The target was a CRM domain-containing protein from Gammaproteobacteria.

Target sequence: MNSADKKKLRAQAHSLKPVIMIGQSGLTAAVLAEIELALNSHELIKVRIRAEREDRKLISEKICADTGAELIQSIGQIAVIYRLNPDK

Starting minibinder sequence: DNKIIKKLEKALEEQIKEFKKIGEEFFDAYTIKQFGIFIRRLRRLINRLKKAKGEERKKIEKRAKRYVEIIKAFLEMLLKRKLKKLNQ

Predicted starting complex, target first:
């Protein structure tokens, strides 16, 4: 994805509200299933990660590795991820 | 070598059977569509694994195994919803 496309996605994400929250239980298979459903429906989503900064980075990297989504932006506890759904 | 591919294909078939066993009449069109997308993505990962070599093959294998667990969590969530409705 080129830098112009990422800039457009960051602008689109500004008005989004987090649709998934990752809390004390962490990144479980159930949470990943919810992320998959959200990516299938919306392609661009916000995920709130309630963890320490170092853990937040590891969790966001693992989400992207496990789902194939791309990290568009990371601000505080919010990770903005994107995945095209060619089956739409 | 082909052992992991056979295991993944068997898991795919078993998850399709499990979805049907829960009962398609219980699900709305959205749920049926989302399950279809999950199965199509797992099938694509299996097909990519057949063609991959070296480190790429290891990455795809890990992702495919994780995706089986994601679908399992989705099916467990569906079954819990069905059982909860039957108890009301």
């Amino acid at each position: 994805m080129n830098s112009a496309d990422k800039k457009k996605l960051r602008a689109q994400a500004h008005s989004l509200k987090p649709v998934i929250m990752i809390g004390q239980s962490g990144l479980t298979a159930a949470v990943l299933a919810e992320i998959e459903l959200a990516l299938n429906s919306h392609e661009l989503i916000k995920v709130r990660i309630r963890a320490e900064r170092e853990d937040r980075k590891l969790i966001s990297e693992k989400i992207c590795a496990d789902t194939g989504a791309e990290l568009i932006q990371s601000i505080g506890q919010i990770a903005v991820i994107y995945r095209l759904n060619p089956d739409k | 070598d082909n052992k992991i591919i056979k295991k993944l294909e068997k898991a795919l078939e078993e998850q399709i059977k499990e979805f049907k066993k829960i009962g398609e009449e219980f699900f709305d069109a959205y749920t049926i569509k989302q399950f279809g997308i999950f199965i199509r993505r797992l099938r694509r990962l299996i097909n990519r694994l057949k063609k991959a070599k070296g480190e790429e093959r290891k990455k795809i294998e890990k992702r495919a195994k994780r995706y089986v667990e994601i679908i399992k969590a989705f099916l467990e969530m569906l079954l819990k919803r069905k059982l909860k409705k039957l108890n009301q």

All structures and effects described here were predicted by computation, and none rests on a binding measurement.

In round 1, the binder change Phe74Leu ranked far lower than the starting design, which remained the baseline. Phe74, in helix 3, had rested against target Leu37, whereas the variant could not be placed reliably on the target. Leucine is also hydrophobic, so the size or flat face of the ring probably mattered.

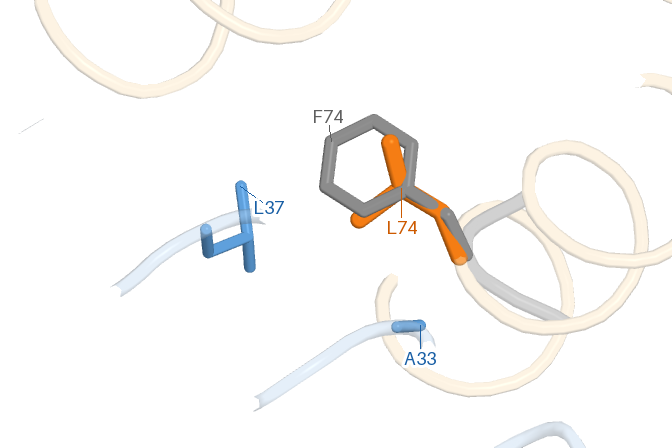
Phe74Leu is shown near target Ala33 and Leu37, with the old side chain gray, the new one orange and target residues blue. Throughout, dashed lines are the polar contacts of just the one model drawn; some don't hold up in repeat predictions, and the text doesn't count them.

Round 2 introduced Phe38Met in helix 2, and predicted affinity rose. Methionine kept the ring's contacts with target Glu36 and Leu37. Elsewhere, binder Gln34 gained a hydrogen bond to target Ser41, and binder Ile70 reached target Glu36. The flexible side chain may have let the neighboring residues settle more closely. This variant became the baseline.

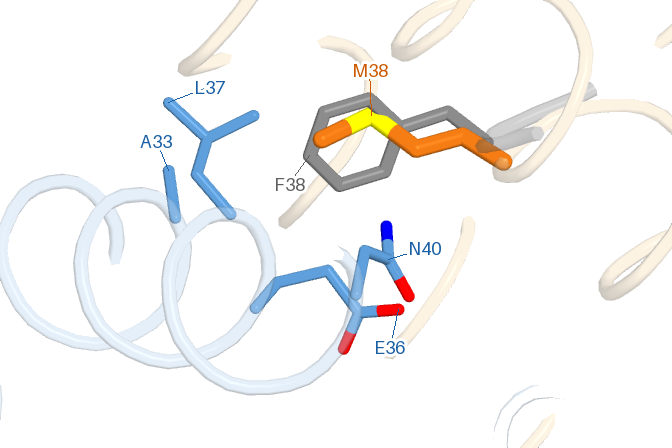
Phe38Met is shown with target Ala33, Glu36, Leu37 and Asn40.

Arg44Asn/Tyr67Asp/Ala73Arg/Phe74Met, in round 3, was computed to be strongly unfavorable. In the baseline, Arg44 had touched target Pro86 and formed a salt bridge with Asp87, Tyr67 had hydrogen-bonded to target Glu36, and Ala73 and Phe74 had met target Ala29 and Leu37, respectively. No dependable complex emerged for the variant. Losing the salt bridge or putting an acid near Glu36 could have contributed, but no change was isolated.

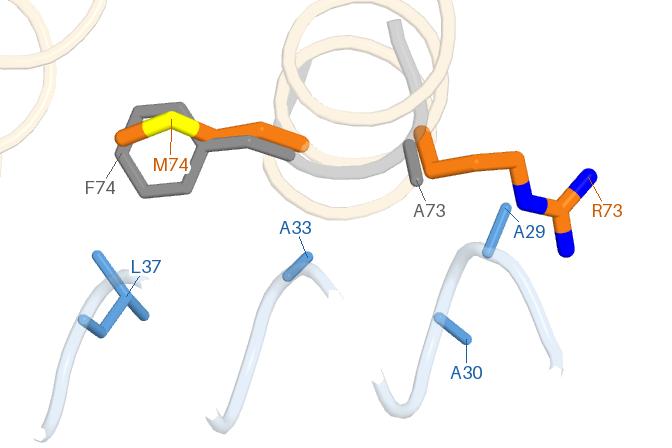
Ala73Arg and Phe74Met, laid onto the earlier design's pose, are shown with target Ala29, Ala30, Ala33 and Leu37.

In round 4, Gln34Leu/Glu69Ile ranked far below the baseline, with an uncertain binding mode. Gln34, in helix 2, had hydrogen-bonded to target Asn40, Ser41 and the Leu37 backbone, while Glu69 had no persistent target contact. A leucine side chain cannot form these bonds, making Gln34Leu the likelier cause, although it was not tested alone.

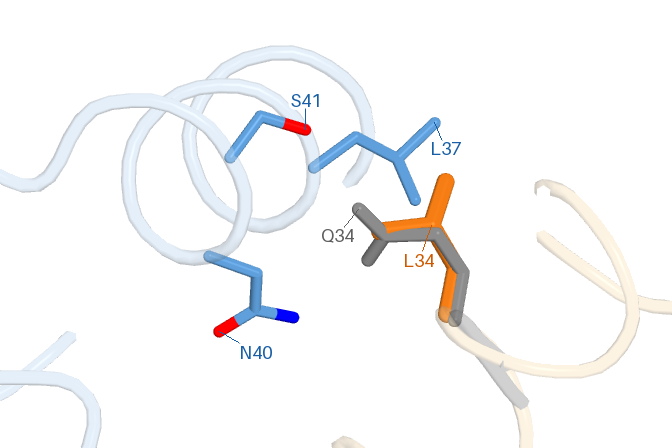
Gln34Leu, overlaid on the earlier design's pose, is shown with target Leu37, Asn40 and Ser41.

Predicted affinity fell sharply in round 5 with Met38Leu/Arg44Leu, both in helix 2. Met38 had lain against target Glu36 and Leu37, and Arg44 had paired with target Asp87; the variant's placement was unreliable. Either the lost charge or the shorter, branched side chain at position 38 might have been responsible.

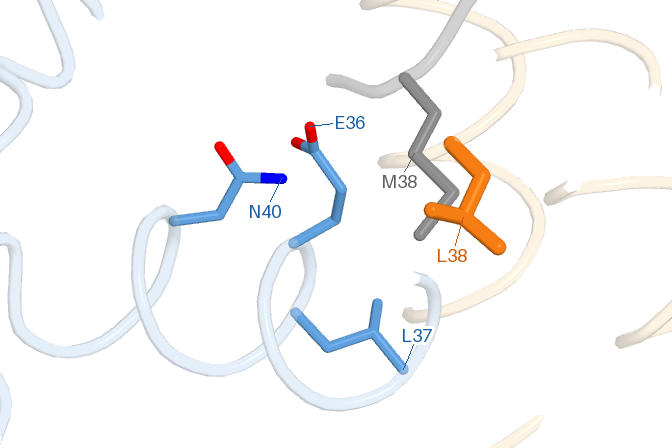
Met38Leu is shown with target Glu36, Leu37 and Asn40.

Round 6 tested Lys65Phe in helix 3, which left the ranking essentially unchanged and was not kept. Neither side chain engaged the target consistently, so the added hydrophobic surface apparently had no partner.

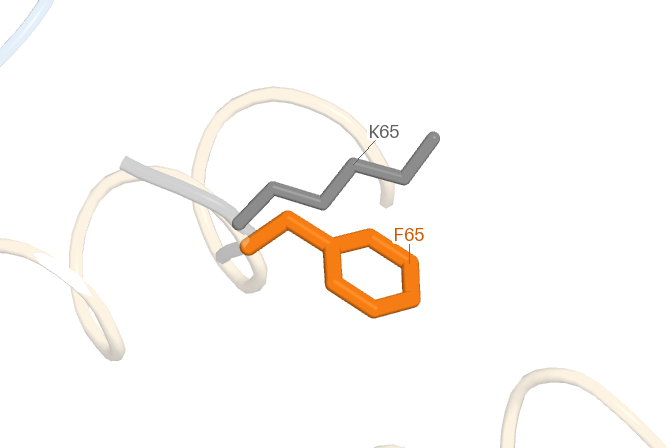
Lys65Phe is shown, with no target residue close enough to draw.

Ile37Met, in round 7, was computed to be favorable. At this helix 2 position, isoleucine had touched target Asn40, and methionine kept that contact while extending to target Asp87. The longer, unbranched side chain plausibly spanned the gap between the target's helix and its C-terminal loop. The change joined Phe38Met in the baseline.

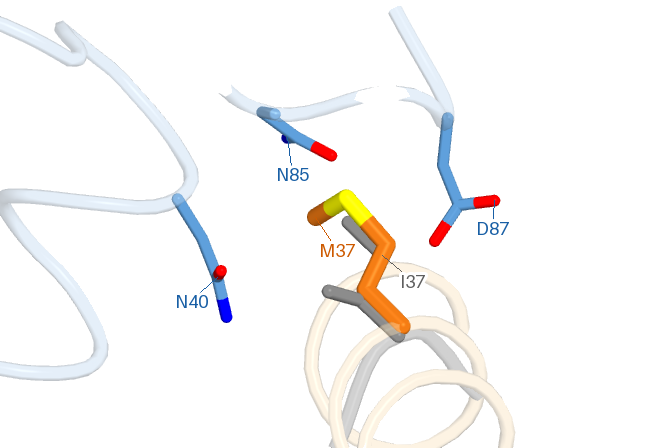
Ile37Met is shown with target Asn40, Asn85 and Asp87.

In round 8, Arg66Phe was expected to hurt considerably. Binder Arg66, in helix 3, had formed a salt bridge with target Asp66, and the variant had no well-defined position on the target. A bulky ring unable to donate a hydrogen bond was probably a poor neighbor for that carboxylate.

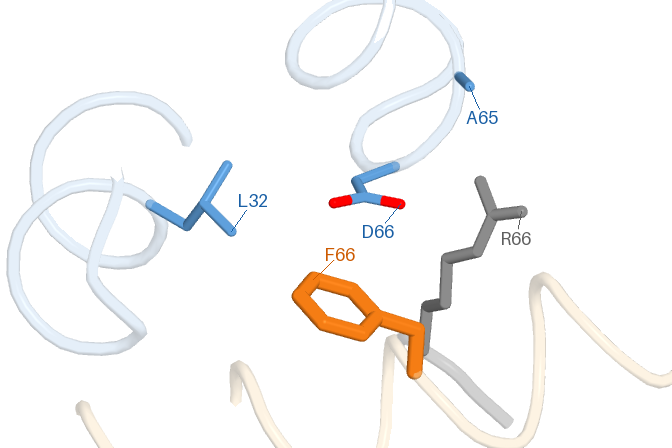
Arg66Phe is shown with target Leu32, Ala65 and Asp66.

Round 9 brought Ala73Leu in helix 3, which ranked about level with the baseline. Leucine, like alanine, touched target Ala29. Binder Arg41 and Arg63 gained hydrogen bonds to the backbone of target Thr67 and Ala65, respectively, and binder Arg66 reached target Leu32. However, the Gln34 bond to target Asn40 was lost, as were the Met38 contact and Tyr67 bond with target Glu36. Gains and losses seemed to cancel, and alanine was retained.

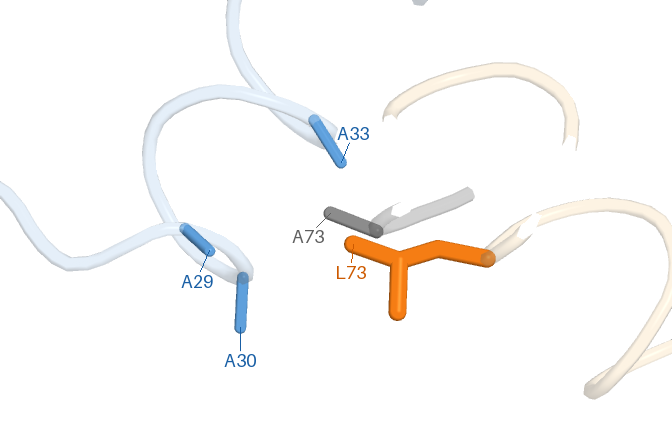
Ala73Leu is shown with target Ala29, Ala30 and Ala33.

With Tyr30Phe/Met37Leu/Arg66Leu/Tyr67Ser in round 10, predicted affinity dropped steeply. Tyr30 had only grazed target Leu37 and Ser41, but Met37 had spanned target Asn40 and Asp87, and Arg66 and Tyr67 had been polar partners for target Asp66 and Glu36. The variant yielded no trustworthy complex, and the effect could not be assigned to any single change.

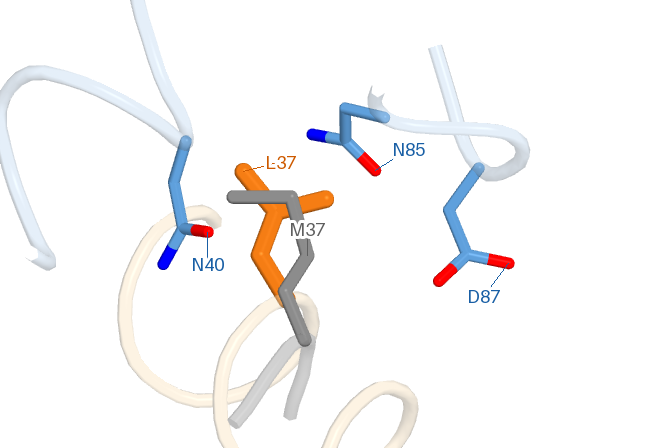
Met37Leu is shown with target Asn40, Asn85 and Asp87.

Ala73Gly ranked lower in round 11. The alanine methyl group had met target Ala29, whereas glycine merely brushed target Ala33, and a new contact between binder Ile70 and target Thr67 did not compensate. Since leucine had been tolerated, the position appeared to need some nonpolar side chain, although glycine may also have destabilized helix 3.

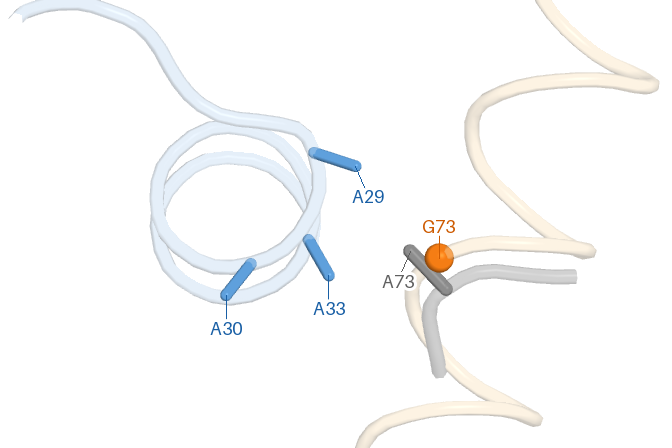
Ala73Gly is shown with target Ala29, Ala30 and Ala33.

In round 12, Arg63Gln/Arg66Ser in helix 3 was expected to help. Position 63 stayed at the margin of the interface, near target Ala65 and Gly68, while Ser66 replaced the salt bridge to target Asp66 with a hydrogen bond. Binder Arg41 lost a salt bridge to target Glu36 and gained a bond to the target Thr67 backbone. A small polar partner thus seemed sufficient for Asp66, though the benefit could have come from either change. Both entered the baseline.

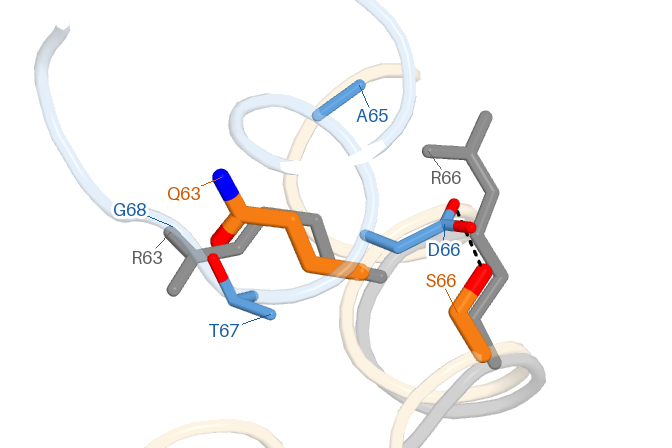
Arg66Ser and Arg63Gln are shown with target Ala65, Asp66, Thr67 and Gly68.

Round 13 examined Arg40Tyr in helix 2, which was computed to be highly unfavorable. Binder Arg40 had formed a salt bridge with target Asp87, and with tyrosine the arrangement of the complex became uncertain. This suggested that the loop's acid needed a positive partner here, even with binder Arg44 still present.

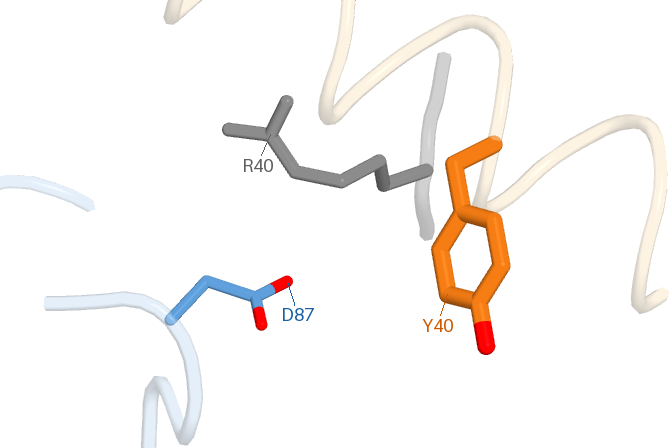
Arg40Tyr is shown with target Asp87.

Thr31Ser, in round 14, had no appreciable effect on predicted affinity and was set aside. This conservative change fell at a helix 2 position that made no lasting target contact before or after.

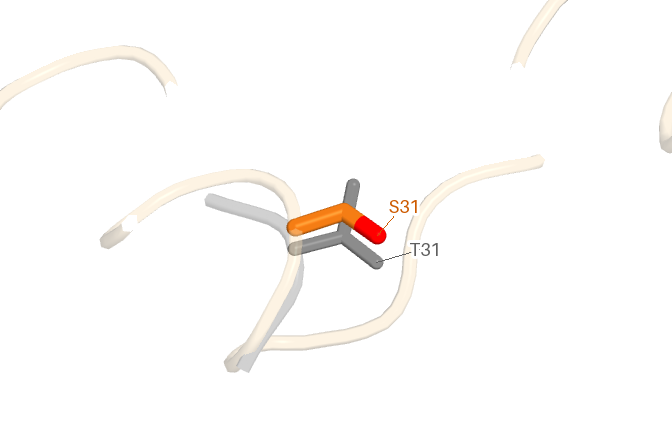
Thr31Ser is shown, with no target residue within drawing range.

In round 15, Gln34Val/Arg41Gln/Ser66Lys/Phe74Val ranked much lower, and no credible binding mode was found. The changes replaced the side chains that had bonded to target Asn40 and Ser41, the Thr67 backbone and Asp66, together with the ring against Leu37. Arg41 had also sat near the like-charged target Arg83, but any relief of that repulsion was not apparent. The losses at binder positions 34 and 74 echoed earlier rounds, although their shares could not be separated.

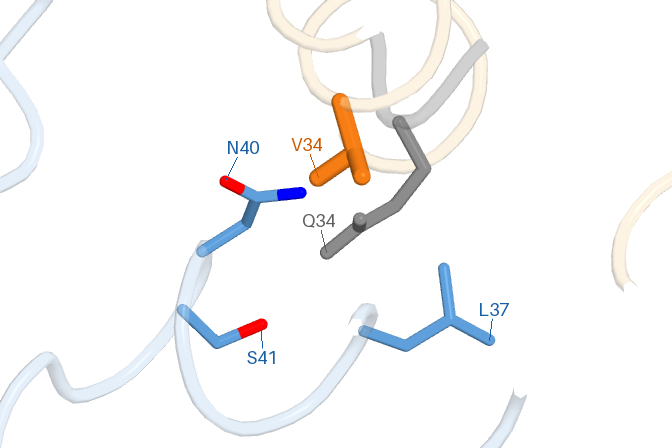
Gln34Val is shown with target Leu37, Asn40 and Ser41.

Round 16 combined Lys3Glu/Leu12Glu/Ala64Leu/Glu69Lys, and predicted affinity rose. None of these positions, the first two in helix 1 and the others in helix 3, contacted the target steadily in either design. The contacts therefore did not explain the gain, which may have reflected the binder's own fold or charge. All four changes were kept.

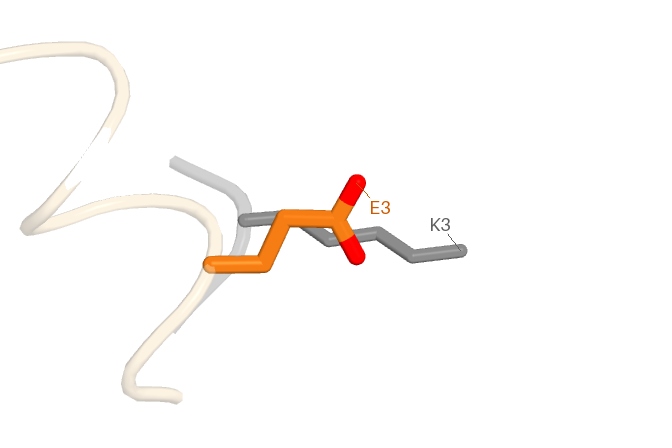
Lys3Glu is shown, with no target residue near enough to include.

The resulting design was the best overall, ranking far higher than the start with a confidently predicted interface. It carried Lys3Glu/Leu12Glu/Ile37Met/Phe38Met/Arg63Gln/Ala64Leu/Arg66Ser/Glu69Lys.

Final sequence: DNEIIKKLEKAEEEQIKEFKKIGEEFFDAYTIKQFGMMIRRLRRLINRLKKAKGEERKKIEKQLKSYVKIIKAFLEMLLKRKLKKLNQ

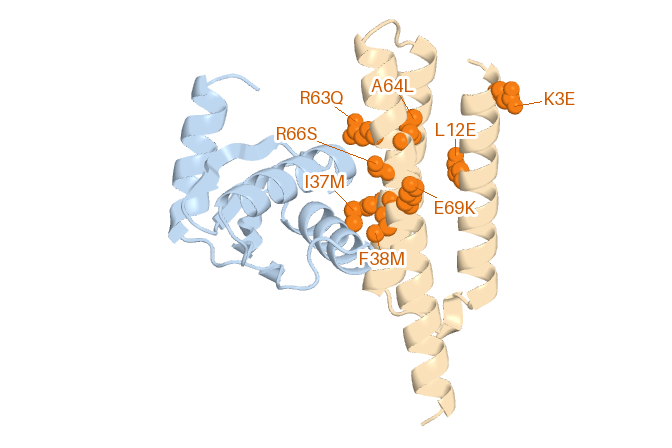
The final complex is shown with the target pale blue, the binder pale orange and side chains differing from the start as orange spheres.

Overall, the predictions favored a nonpolar core, formed by binder helices 2 and 3, against the target surface from Ala29 to Asn40. It comprised aromatic Phe74 against target Leu37, flexible methionines at binder positions 37 and 38, Ile70 against target Leu32, and alanine or leucine at position 73 against target Ala29. Around it, they favored polar partners: Gln34 for target Asn40 and Ser41, Arg40 and Arg44 for target Asp87, Tyr67 for target Glu36, and a hydrogen-bond donor such as Ser66 for target Asp66. Support for Gln34, Arg44 and Tyr67 came only from contacts and combined changes. Ile70, Arg41 at the target Thr67 backbone, and Met77 and Arg81 at target Glu34 were part of the final interface but were never varied alone. The predictions argued against shrinking Phe74 to leucine, placing glycine at position 73, or substituting aromatic rings for the binder residues at positions 40 and 66, which faced the target's aspartates.